The target is a response regulatory domain-containing protein from an Acidobacteriota bacterium.

Target sequence: MTETIAILVLDQDDPLTAKRVTEAIDEYQSVVIPCSSPEAILSTIQHKTVDVVILNLQQPFEKAFRLLSAIKATATQAEVIFVSRFDDETLWIWMEAIQRGAYEFLPKPLDLRELKRILIEVTEHHHPLKLRKLPPAPETSRRPPPGGGQSSFSQFRRF

Starting minibinder sequence: MSYELRRALRLLAYMFLYALHKDGIEVSEEEAAEYREAIEDGNEELIEAVYDIAKRIFEEQGDEELAELLEEVYEEIEALA

In silico complex, binder last:
């Protein structure tokens, strides 16, 4: 059975964060679960093996740190990545988050290349066998014909 | 490079960027990514320069807790290298 990269996302400020995470890791077998609350995060990690939890860092920061602590206590193999806007109020708290056991802090808007790199790095460290890439989507009739030109395709499947 | 060393280098890079911010130096998202990438590549001369700049900024601003954290991070990098 091929194991799947399991990622939880809690971002009450931006409902599209989970979609961006999915796009960043779409070359791998993964499941990205958007969660609506800290309680949903904690409930899920009790029933499912989770590799990464992505949390939007927002005030009150004390609640974010309590959630980080609870995640690390419950699912010691899961890494927590905070995301937040890049500004002077969150930069200081980012260093506090790392000191408390967060794996990484990523500024918004999320750079999908950096997000992919971090997710692969965490997974490689803890569960490298999950890094098997999915085959590319089959080529079908999605190829638009060239404008003004006609082309005939002959595909031989002889080897 | 070990996972622990790469994480320590990443933390050094963010502490450096934070020191620049406190010193009133604006850094774009692109520039921040370039600094982080270069530091994570492990160039020893760059890492020492980045540490020295950040340490001076934190000390000049009286931020002793961050200066201590920076020293701990730098010591960890040296131990892991």
């Amino acid at each position: 059975m091929t194991e799947t990269i399991a990622i939880l996302v809690l971002d009450q400020d931006d409902p599209l964060t989970a979609k961006r995470v999915t796009e960043a890791i779409d070359e791998y077998q993964s499941v990205v679960i958007p969660c609506s609350s800290p309680e949903a995060i904690l409930s899920t990690i009790q029933h499912k093996t989770v590799d990464v939890v992505i949390l939007n860092l927002q005030q009150p920061f004390e609640k974010a740190f309590r959630l980080l602590s609870a995640i690390k206590a419950t699912a010691t193999q899961a890494e927590v990545i905070f995301v937040s806007r890049f500004d002077d109020e969150t930069l200081w708290i980012w260093m506090e988050a790392i000191q408390r056991g967060a794996y990484e802090f990523l500024p918004k808007p999320l750079d999908l290349r950096e997000l992919k790199r971090i997710l692969i790095e965490v997974t490689e460290h803890h569960h490298p066998l999950k890094l098997r890439k999915l085959p590319p989507a089959p080529e079908t009739s999605r190829r638009p014909p060239p404008g003004g030109g006609q082309s005939s395709f002959s595909q031989f499947r002889r080897f | 490079m070990s996972y622990e060393l790469r994480r320590a280098l990443r933390l050094l890079a963010y502490m450096f960027l934070y020191a620049l911010h406190k010193d009133g130096i604006e850094v774009s998202e692109e520039e921040a990514a370039e600094y982080r990438e270069a530091i994570e590549d492990g160039n020893e001369e760059l890492i020492e320069a980045v540490y020295d700049i950040a340490k001076r900024i934190f000390e000049e601003q009286g931020d002793e807790e961050l200066a201590e954290l920076l020293e701990e991070v730098y010591e960890e990098i040296e131990a892991l290298a």

Every structure and every effect on binding described here was computed, not measured.

## Mutant 1: E29F and R36W

Two charged residues in the binder's second helix, Glu29 and Arg36, became aromatic. Their original contacts were unknown, since the starting design could not be placed reliably on the target. The mutant was a poorer predicted binder, so the starting design remained the parent sequence. The mutant could not be placed either, leaving no structural explanation.

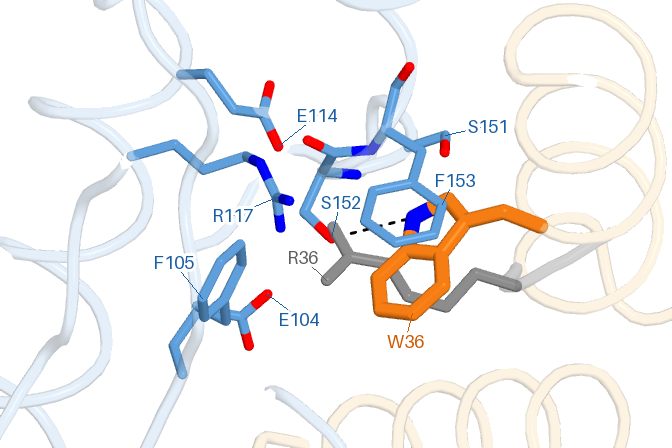
R36W near target Glu114 and Arg117, with the old side chain gray, the new one orange and target residues blue. Only one of the repeated predictions is pictured each time, with dashes for its possible hydrogen bonds; the description keeps to bonds found in a majority of the models.

## Mutant 2: L11F and H21Y

In the binder's first helix, Leu11 and His21, also without known contacts, became phenylalanine and tyrosine. The pair brought a predicted gain and was kept. A defined binding position emerged, with Phe11 against target Leu91 and Trp94, while Tyr21 found no consistent partner. The larger ring at 11 may have anchored the helix on this hydrophobic patch, though neither swap was tested alone.

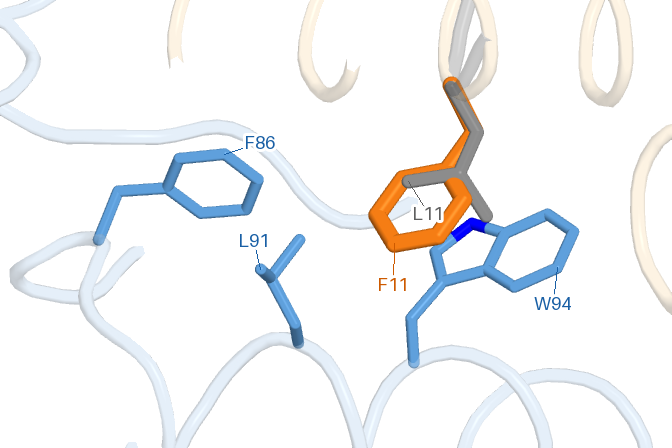
L11F beside target Phe86, Leu91 and Trp94, with the old binder overlaid on the new pose.

## Mutant 3: V27T and R36F

Binder Val27, in a loop, had grazed target Ser152, while Arg36 formed salt bridges with target Asp111 and Glu114. Swapping them was predicted to diminish binding. The binder's placement became uncertain, plausibly because phenylalanine cannot pair with those two carboxylates.

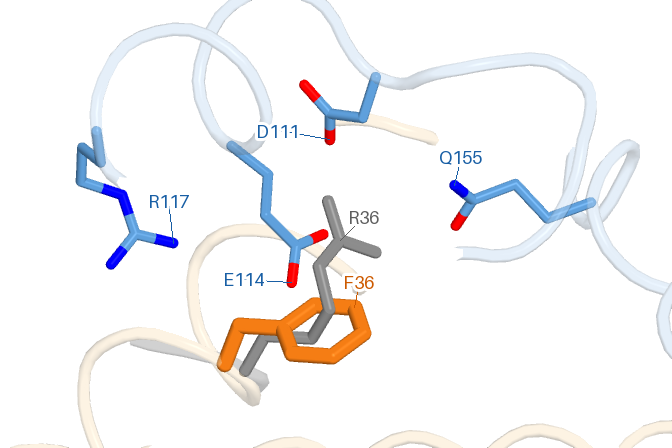
R36F overlaid on the parent's pose, near target Asp111 and Glu114.

## Mutant 4: M15G

This single swap removed the side chain of binder Met15, which had only brushed target Leu91. The result was a predicted loss, and no dependable complex formed. So light a contact hardly explains that; glycine may have loosened the first helix or left a cavity beside it.

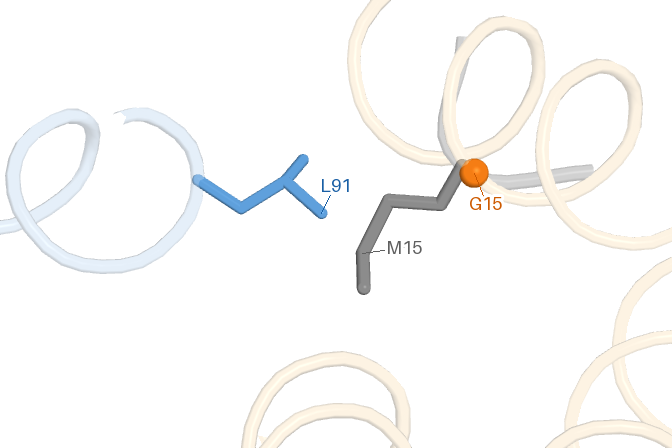
M15G near target Leu91, superimposed on the parent's pose.

## Mutant 5: Y14K and L69Y

Binder Tyr14, in the first helix, had lain against target Phe86 and Pro107 and hydrogen-bonded to Glu114. Binder Leu69, in the fourth, had touched target Leu91, Trp92 and Met95. With both replaced, predicted binding was about the same, and the parent sequence stayed.

The binder shifted, and Lys14 met target Trp94 and Phe159, formed a salt bridge with Glu104 and hydrogen-bonded to the Phe105 backbone. Tyr69 retained only target Met95, and binder Phe11 lost target Leu91. New polar contacts may have been offset by poorer hydrophobic packing.

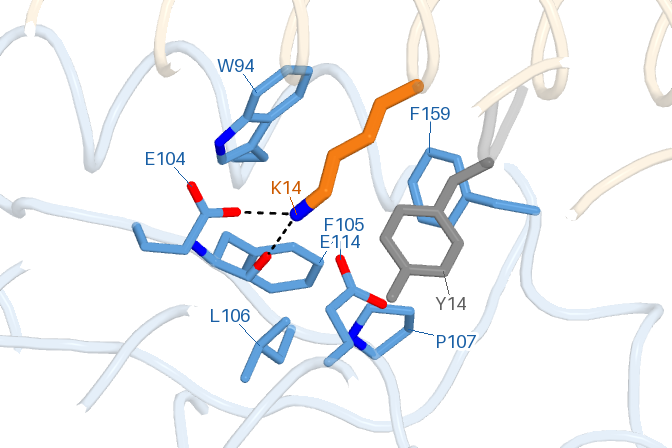
Y14K among target Trp94, Glu104, Phe105 and Phe159.

## Mutant 6: R10E and E65L

Binder Arg10, in the first helix, had formed salt bridges with target Glu104, Glu114 and Glu121, while touching Ile118 and lying near Arg117. Binder Glu65 had rested on target Trp92. The swaps caused a large predicted loss, leaving no reliable placement. Putting a negative charge among three glutamates was the likeliest cause, although E65L may have contributed.

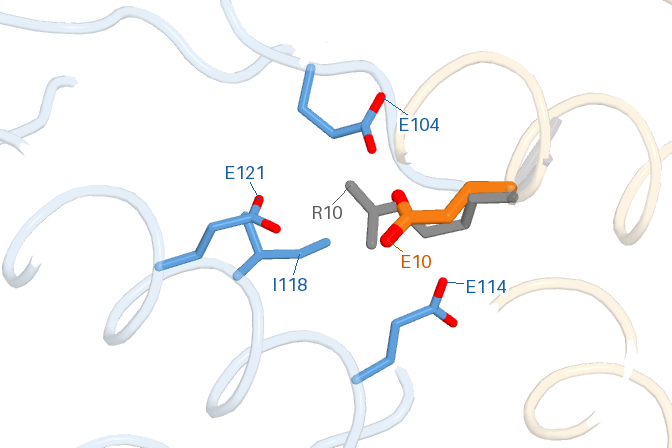
R10E overlaid on the parent's pose, facing target Glu104, Glu114 and Glu121.

## Mutant 7: R6L and S28K

Binder Arg6 had paired with target Glu121, close to the like-charged Arg117, and loop residue Ser28 had made a backbone hydrogen bond to target Ser152. This mutant was a poorer predicted binder, and its position on the target was unresolved. Losing the salt bridge perhaps cost more than relieving the repulsion returned.

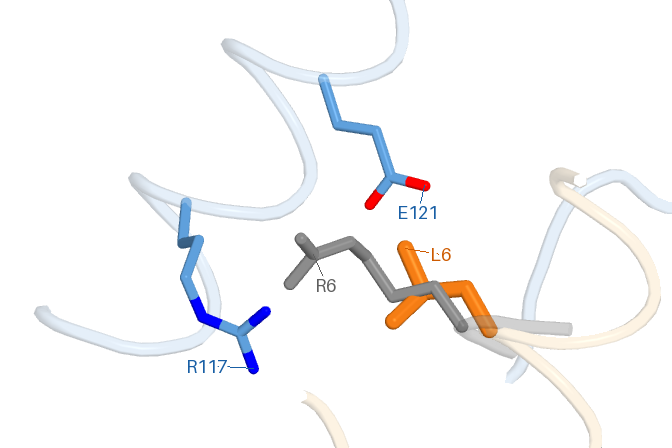
R6L next to target Arg117 and Glu121.

## Mutant 8: Y14K

Lysine again replaced binder Tyr14, the neighbour of target Phe86, Pro107 and Glu114, this time alone. The mutant was a far better predicted binder and became the parent sequence.

Lys14 lay along target Trp94, paired with Glu104 and hydrogen-bonded to the Phe105 backbone. As the binder shifted, its Tyr21 reached target Phe86 and Asp88, and its Glu29 reached target Pro109. Lysine probably suited the site because its hydrocarbon stem can cover an aromatic ring while its amine serves both a carboxylate and a carbonyl. The comparison also implies that L69Y had cancelled this benefit in mutant 5.

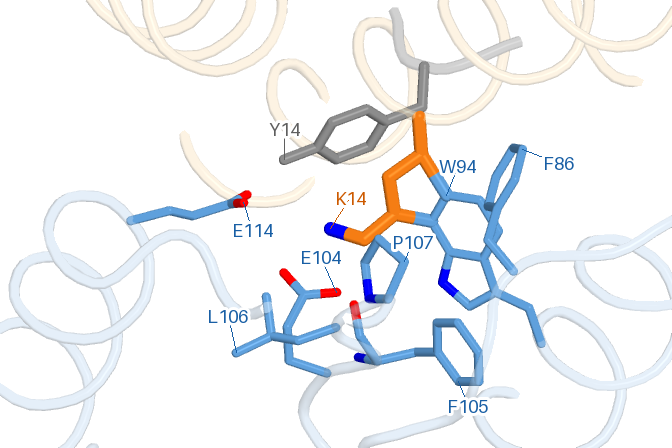
Y14K with target Phe86, Trp94, Glu104 and Phe105.

## Mutant 9: R10H and Y21R

Binder Arg10 had been bridging target Glu104 and Glu121, while binder Tyr21 touched target Phe86, Asp87 and Asp88. Replacing both was predicted to diminish binding sharply. No trustworthy arrangement remained. Histidine, short and mostly uncharged, probably could not span the glutamates, though losing the ring at 21 may also have mattered.

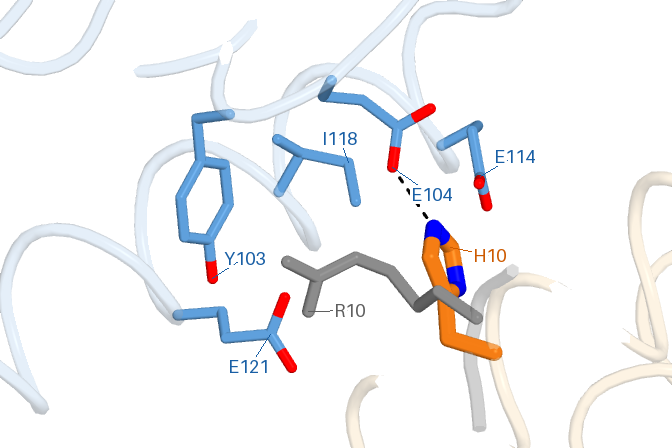
R10H near target Glu104, Ile118 and Glu121.

## Mutant 10: F11L and I25V

Binder Phe11, which had covered target Leu91, Trp94 and Met95, reverted to leucine, and loop residue Ile25, with no regular target contact, became valine. A large predicted loss followed. Leu11 touched only target Ile98, and binder Met15 slid from target Leu91 to Met95. Together with mutant 2, this suggests that the patch favored a broad aromatic ring.

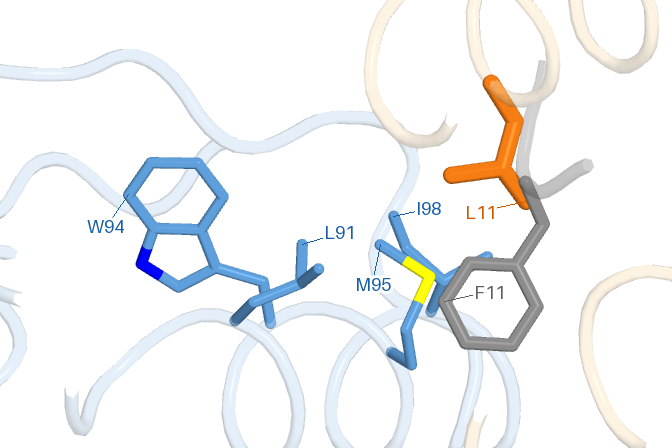
F11L against target Leu91, Trp94, Met95 and Ile98.

## Mutant 11: Y18F and Y35E

Binder Tyr18, in the first helix, had contacted target Phe86, Asp88 and Leu91 and hydrogen-bonded to the Asp88 backbone. Binder Tyr35, in the second, had no lasting target partner. The pair gave a predicted loss.

Phe18 kept the packing without the hydrogen bond, and Glu35 stayed off the target. Binder Tyr21 also lost its bond to target Asp88, although binder Glu37 gained a salt bridge with target Arg117. Either the missing bonds or a disturbance within the binder at 35 could have been responsible.

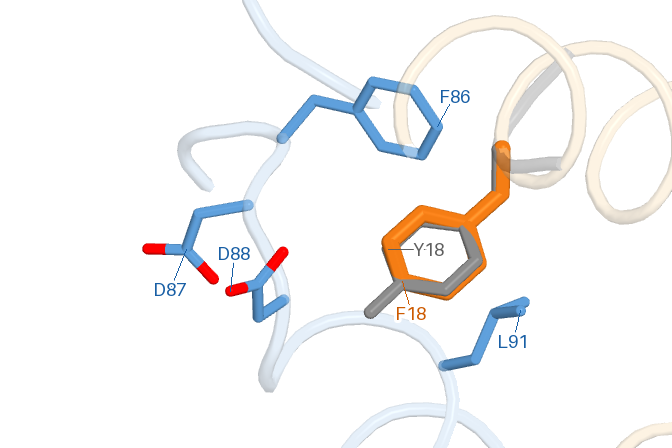
Y18F near target Phe86, Asp88 and Leu91, with the old binder overlaid on the new pose.

## Mutant 12: F16W and D23Y

Neither Phe16 nor Asp23, in the binder's first helix, had consistently touched the target. Enlarging them produced a poorer predicted binder. Trp16 and Tyr23 reached target Phe156 and Phe159 respectively, but binder Tyr21 lost its bond to target Asp88, and binder Glu29 left target Pro109. Contacts with the target's probably flexible tail may have been poor compensation.

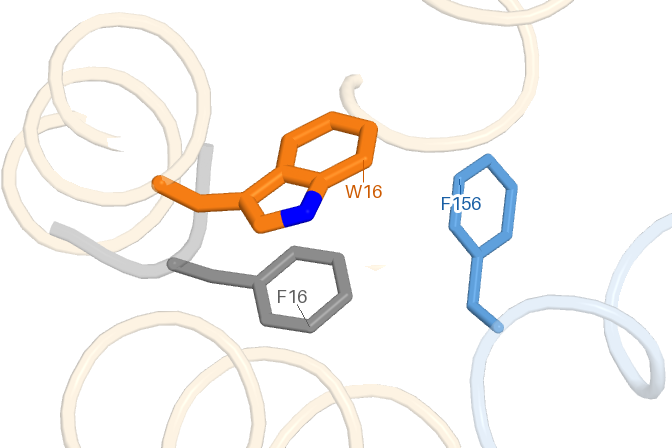
F16W beside target Phe156.

## Mutant 13: R10Y and I53M

Tyrosine replaced binder Arg10, the partner of target Glu104 and Glu121, and methionine replaced Ile53, a third-helix residue without stable target contacts. The predicted loss was large, and the binder could no longer be positioned with confidence. A neutral ring presumably left the acidic cluster without a countercharge, though I53M was not tested separately.

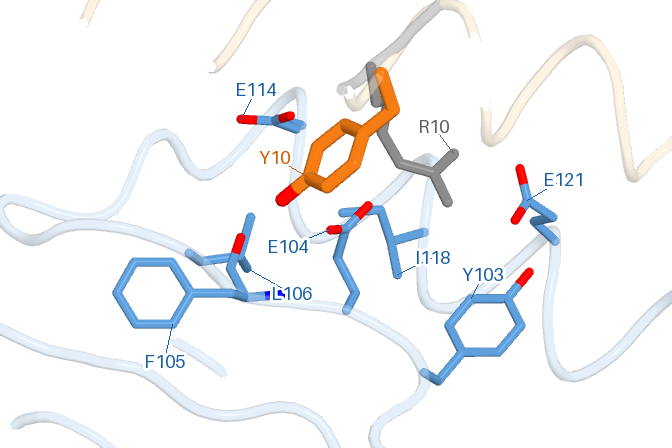
R10Y superimposed on the parent's pose, among target Glu104, Glu114 and Glu121.

## Mutant 14: Y18F and Q61R

Binder Tyr18 again gave up the hydroxyl beside target Asp88, now alongside a swap at Gln61, which had made no sustained target contact from the third helix. This combination was predicted to boost binding, and both swaps entered the parent sequence.

Phe18 still touched target Phe86, Asp88 and Leu91 in a shifted pose, while Arg61 found no partner. These contacts do not explain the gain. They do suggest that the hydroxyl was dispensable, which casts suspicion on Y35E in mutant 11.

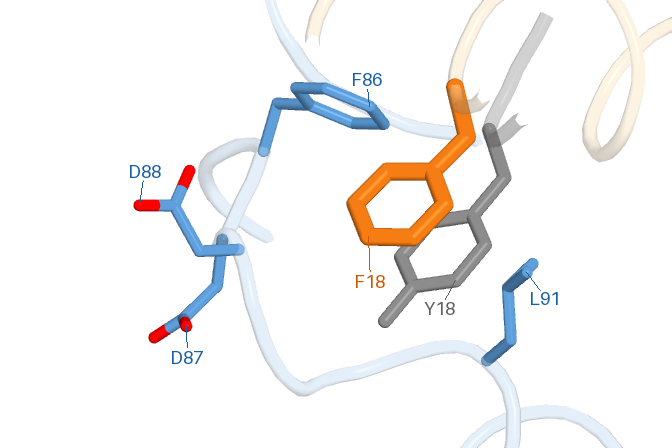
Y18F with target Phe86, Asp87, Asp88 and Leu91.

## Mutant 15: F11Q and F18Y

Binder Phe11, seated on target Leu91, Trp94 and Met95, became glutamine, and Phe18, on target Phe86, Asp88 and Leu91, returned to tyrosine. The mutant was a far poorer predicted binder. Gln11 hydrogen-bonded to target Trp94 and Glu104, and Tyr18 no longer reached target Asp88. The new bonds probably could not replace buried hydrophobic surface, since polar groups must shed water to form them.

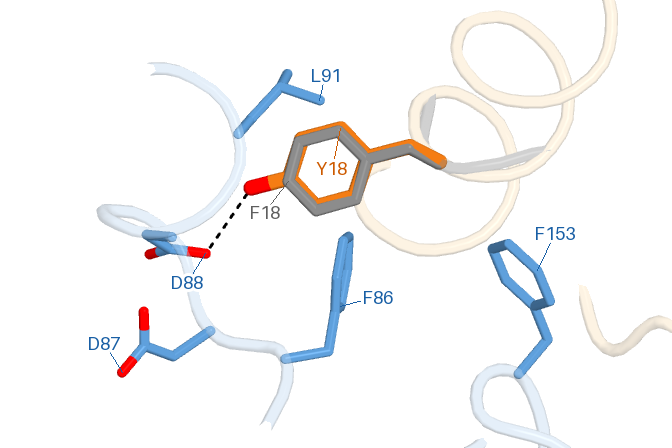
F18Y near target Phe86 and Leu91, with the old binder superimposed on the new pose.

## Mutant 16: E30D and L69I

Binder Glu30 had formed a salt bridge with target Arg113, and binder Leu69 had touched target Met95. The swaps left predicted binding essentially unchanged and were not kept. The shorter Asp30 lost the bridge, whereas Ile69 contacted target Trp92 and Met95, and the binder's second helix met the target's tail. These changes may have balanced out.

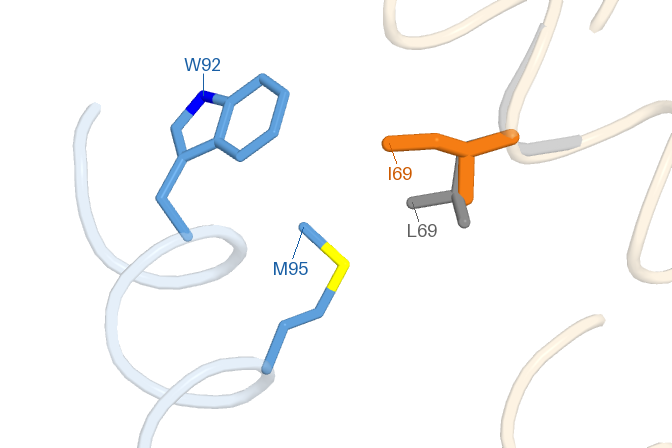
L69I beside target Trp92 and Met95, with the old binder overlaid on the new pose.

## Mutant 17: K14R and E30D

Binder Lys14 had engaged target Trp94, Glu104 and the Phe105 backbone, and binder Glu30 had paired with target Arg113. Both swaps preserved charge, yet they brought a large predicted loss.

Asp30 kept its bridge this time. Arg14 lay on target Trp94 and Pro107 and paired with Glu114, abandoning Glu104 and Phe105. Because E30D had been tolerated in mutant 16, the likelier cause was arginine's broad, flat tip fitting poorly where lysine's compact amine had sat.

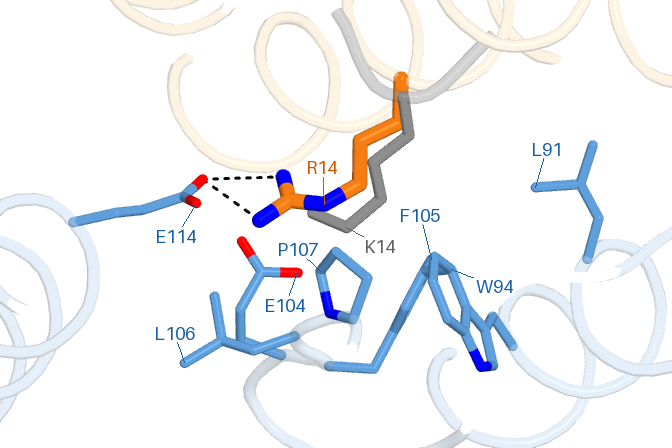
K14R among target Trp94, Glu104, Pro107 and Glu114.

## Mutant 18: Y3F and R10K

Binder Tyr3 had rested against target Tyr103, Glu121 and His125. Binder Arg10 had bridged target Glu104 and Glu121 while touching Glu114 and Ile118. The swaps were predicted to diminish binding greatly.

Lys10 kept both bridges but lost target Glu114 and Ile118 and sat near the positive Arg117. Phe3 left target Glu121, and the shifted binder lost salt bridges to target Arg113 and Asp111. Charge alone was apparently insufficient at position 10, although Y3F may share the blame.

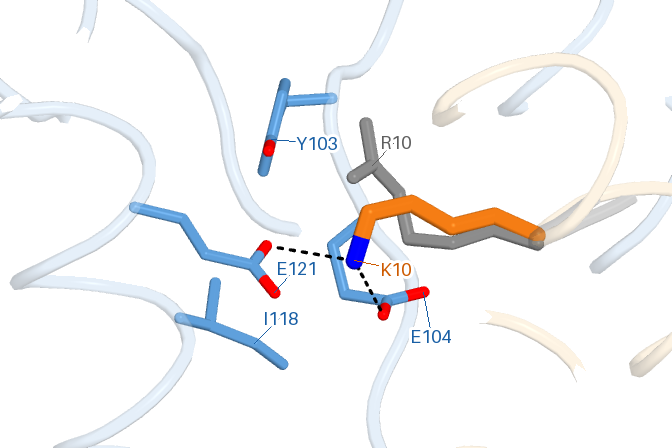
R10K near target Tyr103, Glu104 and Glu121, with the old binder overlaid on the new pose.

## Mutant 19: Y3V and L66S

Smaller residues replaced binder Tyr3, which had touched target Tyr103, Glu121 and His125, and binder Leu66, which had touched target Trp92. The outcome was a predicted gain, and both swaps were kept.

Val3 retained only target Glu121, and Ser66 just grazed target Leu91. Elsewhere, binder Arg7 gained a hydrogen bond to the backbone of target Ala102, and binder Leu69 reached target Leu91. Trimming bulk may have let the helices settle better, but neither swap can be credited alone.

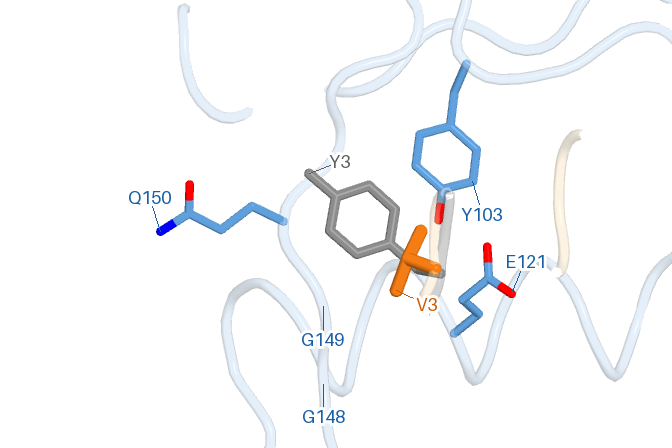
Y3V near target Tyr103 and Glu121, with the old binder superimposed on the new pose.

## What the predictions favor

Mutant 19 was the best design, a far better predicted binder than the start, with a confidently modelled interface. It carried Y3V, L11F, Y14K, Y18F, H21Y, Q61R and L66S.

Final sequence: MSVELRRALRFLAKMFLFALYKDGIEVSEEEAAEYREAIEDGNEELIEAVYDIAKRIFEERGDEESAELLEEVYEEIEALA

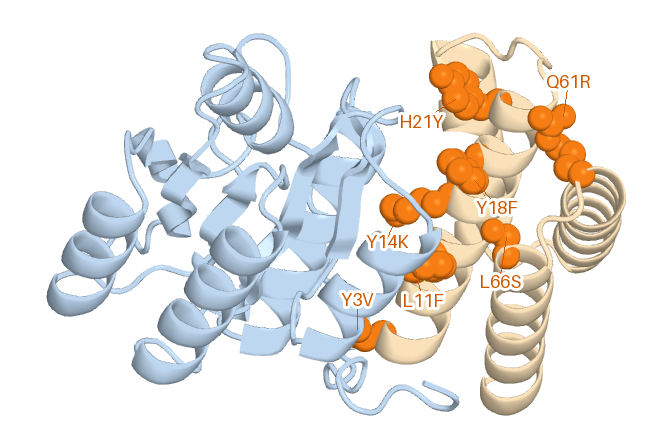
The final complex, with the target pale blue, the binder pale orange and side chains changed from the start as orange spheres.

The predictions favor a first helix that brings positive charge to the target's glutamates and hydrophobic rings to the neighbouring patch. The clearest evidence supports lysine at binder position 14, reaching past target Trp94 to Glu104, Glu114 and the Phe105 backbone. Paired swaps point to arginine at 10, between target Glu104 and Glu121, and phenylalanine at 11, on target Trp94 and Met95.

Around that core, binder Met15, Phe18, Tyr21 and Leu69 covered target Phe86, Leu91 and Met95. Binder Arg6 and Arg36 added salt bridges to the target's acidic residues, and binder Glu30 and Glu40 paired with target Arg113 and Arg117.

The predictions argue against glycine at 15, tyrosine at 69, leucine or glutamine at 11, and removing the arginines at 6, 10 or 36. Bulky residues reaching the target's tail brought no benefit. Even exchanging lysine and arginine at 10 or 14 accompanied large predicted losses, so this target appears to select for the shape of a charged side chain as well as its sign.